Tuning a minibinder against an Oryzomonas PAS domain

The starting design is an 87-residue minibinder that sits mainly against the strands of its target, a PAS domain-containing protein from Oryzomonas sp. The structures and the effects on binding described here are all computed, not measured.

Target sequence: MNQTHNSLLRSLLDSSPDACLLIENNRFIKCNQAAVAMLSADSKDQVYNTHPSEISPPVQPDGRNSHEKAEELLTQLDTAGSLRFEWMHKRRNGEPFHVDVSLTLLRDGDRNLIYTVWHDIAGL

Starting binder: QIVRVKANGKEVEIDLDPSSVTEDDIKAAFSSKGIKASVRLPSEAVNKNNRFLLLTFPDDPDAFALLQLFKDDDGDPKIRLIFDDDN

Predicted structure:
Amino acid sequence: MNQTHNSLLRSLLDSSPDACLLIENNRFIKCNQAAVAMLSADSKDQVYNTHPSEISPPVQPDGRNSHEKAEELLTQLDTAGSLRFEWMHKRRNGEPFHVDVSLTLLRDGDRNLIYTVWHDIAGL
Amino acid sequence: QIVRVKANGKEVEIDLDPSSVTEDDIKAAFSSKGIKASVRLPSEAVNKNNRFLLLTFPDDPDAFALLQLFKDDDGDPKIRLIFDDDN
Repeated sequence: MNQTHNSLLRSLLDSSPDACLLIENNRFIKCNQAAVAMLSADSKDQVYNTHPSEISPPVQPDGRNSHEKAEELLTQLDTAGSLRFEWMHKRRNGEPFHVDVSLTLLRDGDRNLIYTVWHDIAGL
Repeated sequence: QIVRVKANGKEVEIDLDPSSVTEDDIKAAFSSKGIKASVRLPSEAVNKNNRFLLLTFPDDPDAFALLQLFKDDDGDPKIRLIFDDDN
């Protein structure tokens, strides 16, 4: 099997482009269209100014409250600088979906910005 | 390598060398187009093989760009635009 071909094939087999978002003060302030599509939202405005738990089920698969878990992860990021974990979000219609999340802390002077990427791991 | 970034309300093409690019190189590339840019590195605790550069623009404080410096499958240094206001 050709390794270069295999890498290209995996890129083409992703179920959707990765969602890219920015978080400030624990709320989304920017996102790409892939994030809108992944959430089945009508526009970026439906994503902006929401807490990550507001687009998640109330409880994560491990039984933890989504708001508390999200706040803990965002707090851990202050010392870790970056984090990667699985998360369950929900689409606008309530359908849950699994994502592989990366968080990267970006400090811009007195602003603490967080870059996050969601990779949908539910299928091809 | 040509990178297209939205800055000061318009799309600008910046030519950067992925093998040797520095913060000063990026600032100079924008300055040659008449654009002031502030370049910030994220926390240095992040992966050494995968660097992110946050671009902000003093003359357009709502504009952001995030560039990723990485090595492709062949180990060649690359730059890509991850995120700006329109993407």

On the binder's third strand, R40 forms a salt bridge with target D108 and P42 rests on target L106. The loop residue V46 touches target T104. From the fourth strand, F52 covers target T104, L106 and Y115, while L54 meets target D108. Binder L66 lies against target L106 and Y115, and binder I82 also reaches that tyrosine. Binder F64 and F83 share target L22 and K30, with F83 extending to target C20, and binder D85 pairs with the charge of target K30.

Every mutation is made in the binder. Each mutant is compared with the baseline, the strongest design up to that point by prediction.

1. What would you expect if K10V were applied to the binder? Expect roughly unchanged binding. Position 10 is on the second strand, and neither lysine nor valine keeps up any contact with the target. Trading a charge for a small hydrophobic group probably matters little away from the interface. The baseline keeps K10.

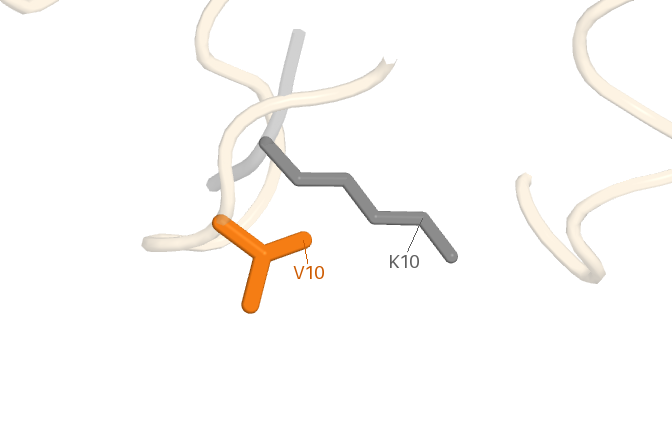
K10V, with the old side chain in gray and the new one in orange; target residues, blue in these close-ups, are too distant to appear. Throughout, dashed lines are the polar contacts of just the one model drawn; the discussion ignores those that don't recur across predictions.

2. Does L54P help, hurt or make no difference? It is predicted to hurt. L54 touches target D108 from the fourth strand, whereas the proline mutant cannot be placed on the target with confidence. Proline lacks a backbone NH and fits poorly within strands, so it may disturb the sheet that presents the binding surface. L54 stays.

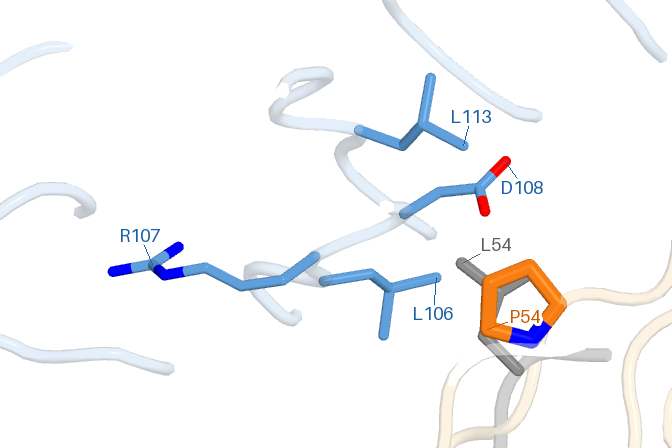
L54P beside target L106, R107, D108 and L113.

3. Is V46G deleterious to binding? No, it is predicted to be neutral. Glycine gives up the contact that this loop valine makes with target T104 and forms no lasting replacement. That contact apparently contributes little, and the baseline is unchanged.

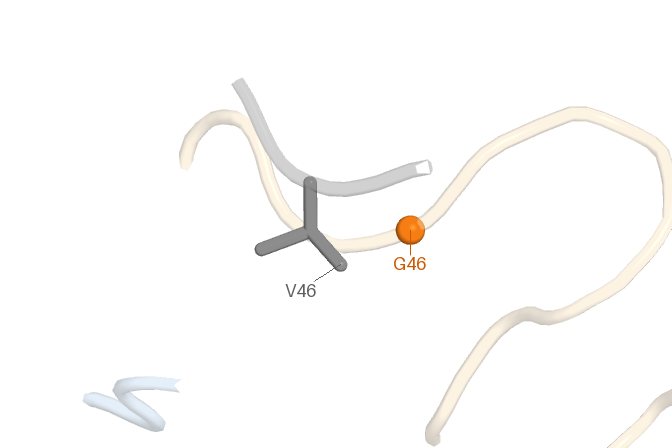
V46G, with the old binder overlaid on the new pose and no target residue near enough to draw.

4. What would you expect from V5I and P42L together? Expect much stronger binding in the model. Position 5, on the first strand, has no persistent target contact before or after. At position 42, proline meets only target L106, but leucine spreads across target L106, R107, D108 and L113. The binder shifts: A45 gains a backbone hydrogen bond with the backbone of target L105, and E44 settles against target T104. Binder F52 leaves target T104 and Y115, while R40 loses its packing against target D108 and comes close to the like charge of target R111. Leucine plausibly fills a hydrophobic patch while letting the third strand lie better along the target, although neither mutation is tested alone. Both enter the baseline.

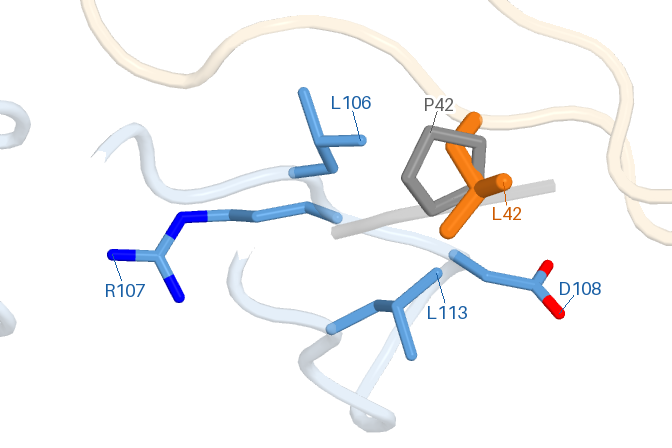
P42L among target L106, R107, D108 and L113, with the old binder overlaid on the new pose.

5. How would you rate R40Q combined with L54I? The pair is predicted to hurt badly. In the new baseline, R40 forms salt bridges with target E24 and D108, and L54 lies against target L22. Glutamine removes the positive charge, and isoleucine moves a branch next to the backbone. The mutant has no reliable modelled pose, so its contacts cannot be read and the blame cannot be divided. Neither mutation is kept.

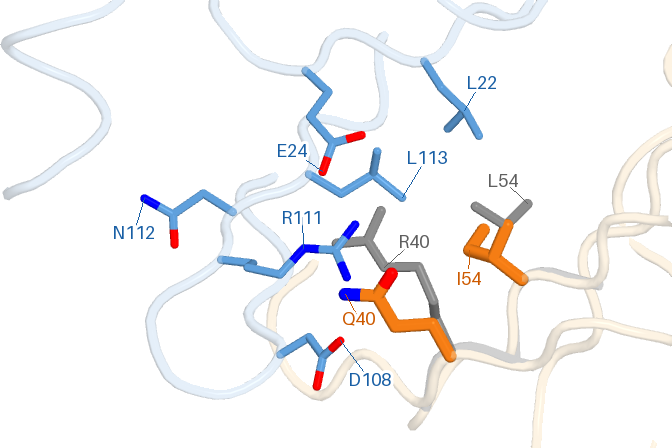
R40Q and L54I overlaid on the baseline's pose, near target L22, E24, D108, R111, N112 and L113.

6. Is S43D deleterious to binding? Yes, according to the prediction. Serine and aspartate at this third-strand position make the same backbone-to-backbone hydrogen bond with target R107. Elsewhere, binder F52 regains target Y115, and binder D85 loses a backbone hydrogen bond to target K44. The local contacts do not explain the decline, though aspartate's poor fit to strand geometry may contribute. The baseline keeps S43.

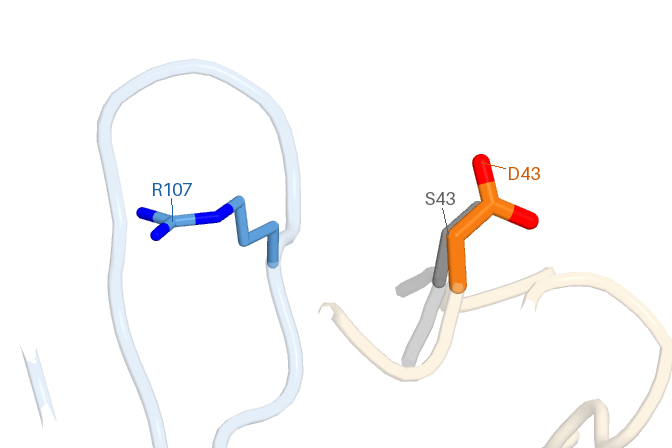
S43D next to target R107.

7. What should happen to binding with I82F? Expect it to be much weaker, by prediction. On the sixth strand, isoleucine touches target Y115, and phenylalanine adds target C20, L21 and L22. However, the pose moves and the neighboring binder F83 loses target L21. The larger ring seems to crowd a surface that F83 already serves, showing that added contacts need not mean a better fit. I82 stays.

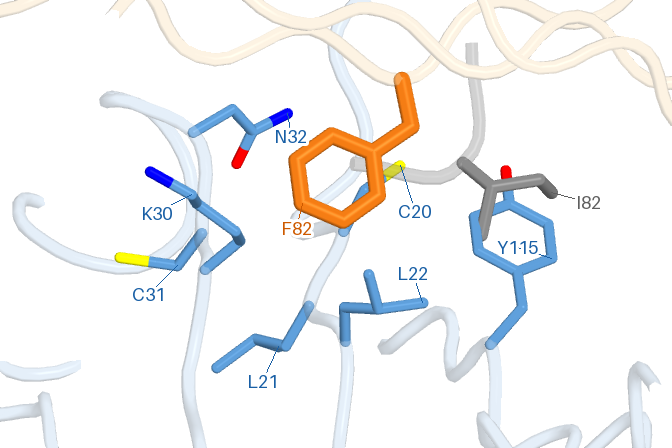
I82F near target C20, L21, L22, K30, C31, N32 and Y115, with the old binder overlaid on the new pose.

8. Do R40Q and F64W together help, hurt or leave binding alone? They hurt, by a large predicted margin. Glutamine contacts and hydrogen-bonds to target D108 and R111, but the arginine's salt bridges are gone. In the loop at position 64, phenylalanine touches target K30, while tryptophan also reaches target L22 and C31 and hydrogen-bonds to the C31 backbone. Binder F83 again loses target L21. Lost charge pairing, crowding by tryptophan or both could be responsible, and the baseline takes neither mutation.

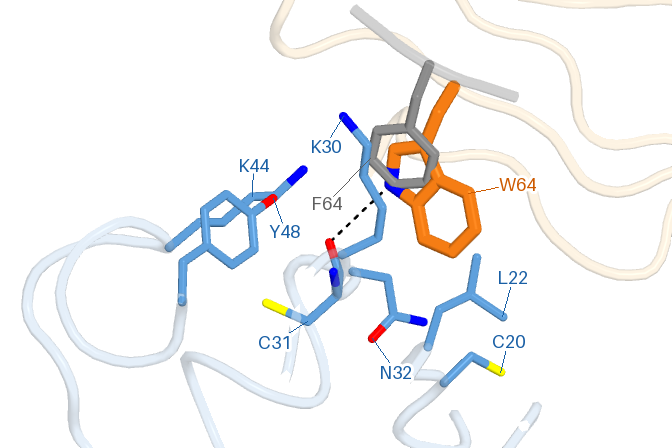
F64W near target C20, L22, K30, C31, N32, K44 and Y48.

9. Is R40K deleterious to binding? Yes, it is predicted to be strongly so. Lysine keeps the salt bridge with target D108 but not the one with target E24. The pose shifts, binder F83 leaves target Y115, and binder D85 loses its hydrogen bond to target K44. Positive charge alone appears insufficient: arginine's longer reach and broad guanidinium group probably let it engage both acids at once. R40 stays.

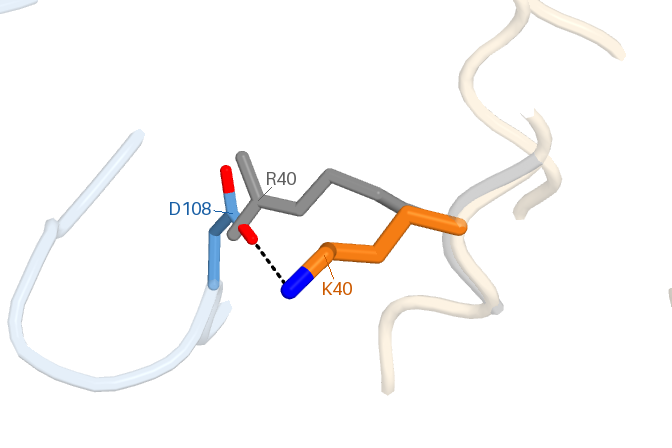
R40K and target D108, with the old binder overlaid on the new pose.

10. What would you expect of A45Q? Expect a large drop in computed binding. This alanine, in the loop just after the third strand, nestles against target L105 and R107 and hydrogen-bonds to the L105 backbone. Glutamine still touches target L105 but loses both that bond and the R107 contact. Binder F52 gains target Y115, while binder D85 lets go of target K44. A long side chain may keep the two backbones from closing up. A45 stays.

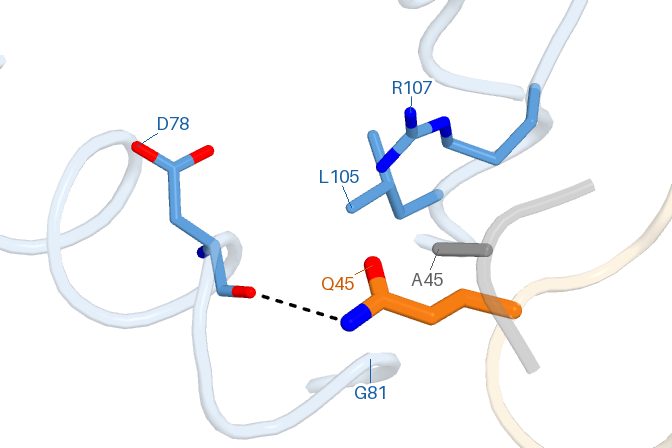
A45Q near target D78, G81, L105 and R107.

11. How would you rate N87H? It is neutral in the prediction. Asparagine and histidine at the binder's last position both make a backbone hydrogen bond to target N32. Since the bond survives the swap, the side chain's identity probably matters little. The baseline keeps N87.

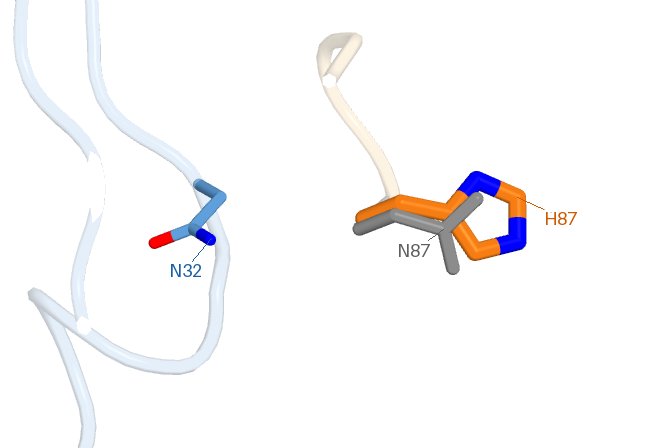
N87H beside target N32.

12. Is S43E deleterious to binding? No, it is predicted to be advantageous. Glutamate preserves the serine's backbone hydrogen bond with target R107, and the backbone of binder D85 gains a bond with that of target Q33. No salt bridge to target R107 appears, and aspartate fares worse here despite having the same charge. Glutamate's greater length or better tolerance of strand geometry may be the difference. S43E joins the baseline.

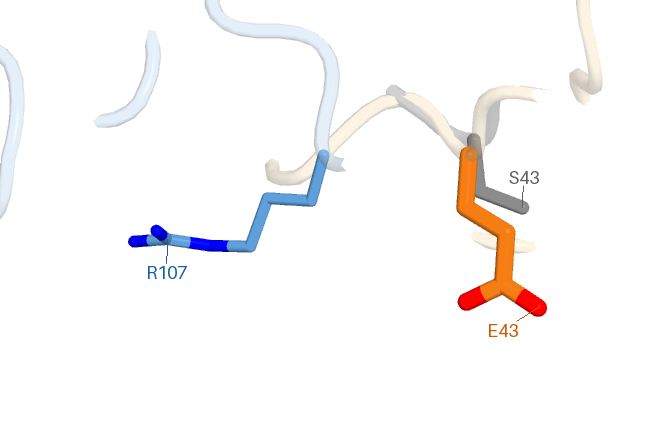
S43E next to target R107.

13. What would you expect if R40S and A45V were applied together? Expect weaker predicted binding. Serine hydrogen-bonds to target R111 but gives up the salt bridges with target E24 and D108. Valine keeps the alanine's backbone bond and contact with target L105, and also touches target R107, which alanine does not in this baseline. Binder D85 loses its bond with target Q33. The missing arginine is the likelier cause, but valine is never tested alone. Both mutations are dropped.

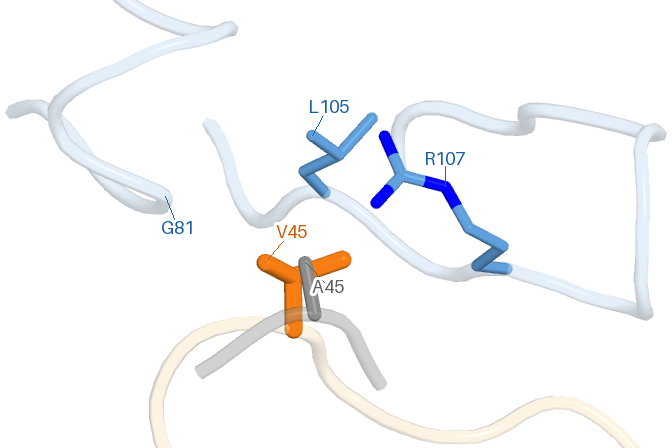
A45V near target G81, L105 and R107.

14. Does E44V help, hurt or make no difference? It is predicted to hurt severely. Binder E44 lies across target T104 and L106, whereas valine only grazes target T104, L105 and L106. The pose changes, binder A45 loses its hydrogen bond and contact with target L105, and binder R40 loses its salt bridge with target E24. New contacts from binder R40, F52 and F64 to target D108, Y115 and L22, respectively, do not compensate. Valine is more hydrophobic but may be too short to cover this surface. E44 stays.

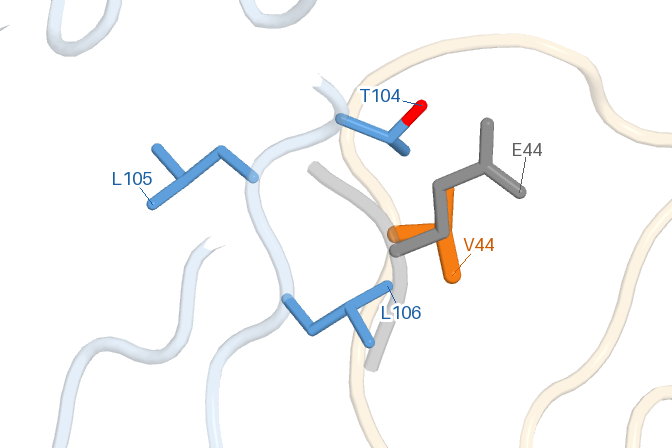
E44V near target T104, L105 and L106.

15. Is L41R deleterious to binding? No, the prediction is that it helps. Both leucine and arginine at this third-strand position merely brush target R107 and D108, though the neighboring binder L42 picks up a contact with target R107. The benefit may be indirect, since the new arginine's own contacts do not account for it. L41R joins the baseline.

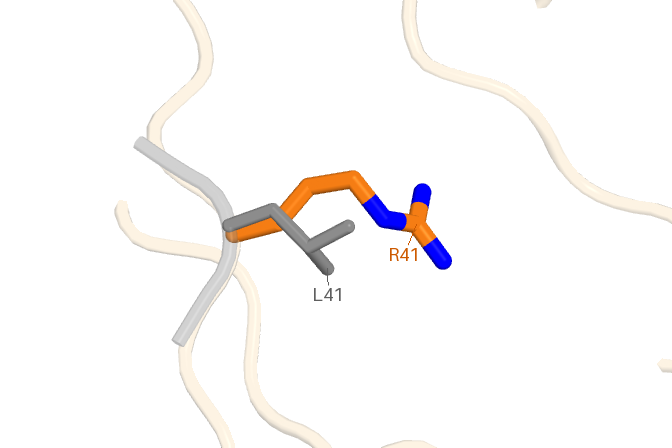
L41R, with no target residue close enough to be shown.

16. What would you expect from E43D? Expect far weaker binding in the model. The backbone hydrogen bond with target R107 persists, but binder L42 loses its contact with that residue. The charge is unchanged and the side chain is just one methylene shorter. As with S43D, the result suggests that aspartate suits this strand poorly. E43 stays.

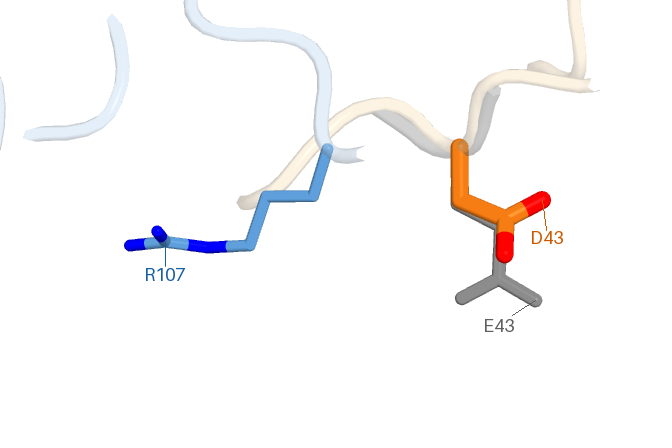
E43D next to target R107.

The best design overall is mutant 15, which carries V5I, L41R, P42L and S43E. Its modelled interface is confident, and its predicted binding is far stronger than that of the starting design.

Final binder: QIVRIKANGKEVEIDLDPSSVTEDDIKAAFSSKGIKASVRRLEEAVNKNNRFLLLTFPDDPDAFALLQLFKDDDGDPKIRLIFDDDN

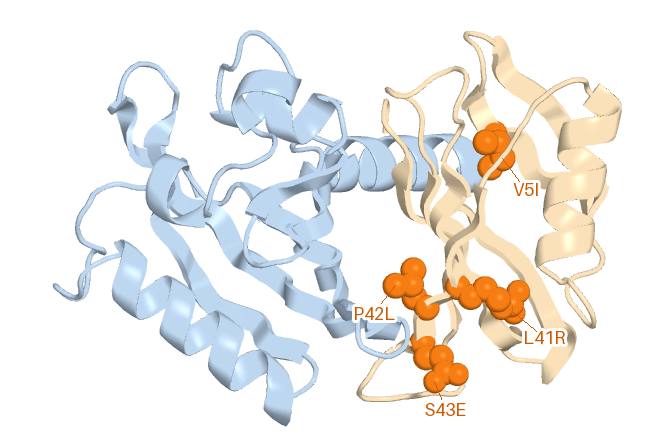
The final complex, with the target in pale blue, the binder in pale orange and the side chains that differ from the start as orange spheres.

Against this target, the predictions favor a binder strand that runs along target T104 to D108, secured by backbone hydrogen bonds from binder positions 43 and 45 to target R107 and L105. They favor arginine at binder position 40 to bridge target E24 and D108, even with target R111 nearby. Leucine at 42, introduced together with V5I, covers target L106, R107 and L113. Glutamate is preferred at 43 and 44, apparently for its length or shape more than for any salt bridge. Small alanine suits 45, and arginine does better than leucine at 41.

The rest of the modelled interface is largely hydrophobic. Binder F52 rests on target L106, L54 on target L22, and F64 on target K30 and C31. Binder L66 and I82 meet target Y115, while F83 spans target C20 to L22, C31, N32 and Y115. Binder D85 and D86 add backbone bonds to target Q33. The swaps tried at binder positions 10, 46 and 87 make little predicted difference.

The predictions argue against replacing binder R40, even with lysine, and against aspartate at 43, valine at 44, glutamine at 45, proline at 54 and phenylalanine at 82. Extra bulk or extra contacts are not favored when they cost the modelled backbone pairing or displace a well-seated neighbor.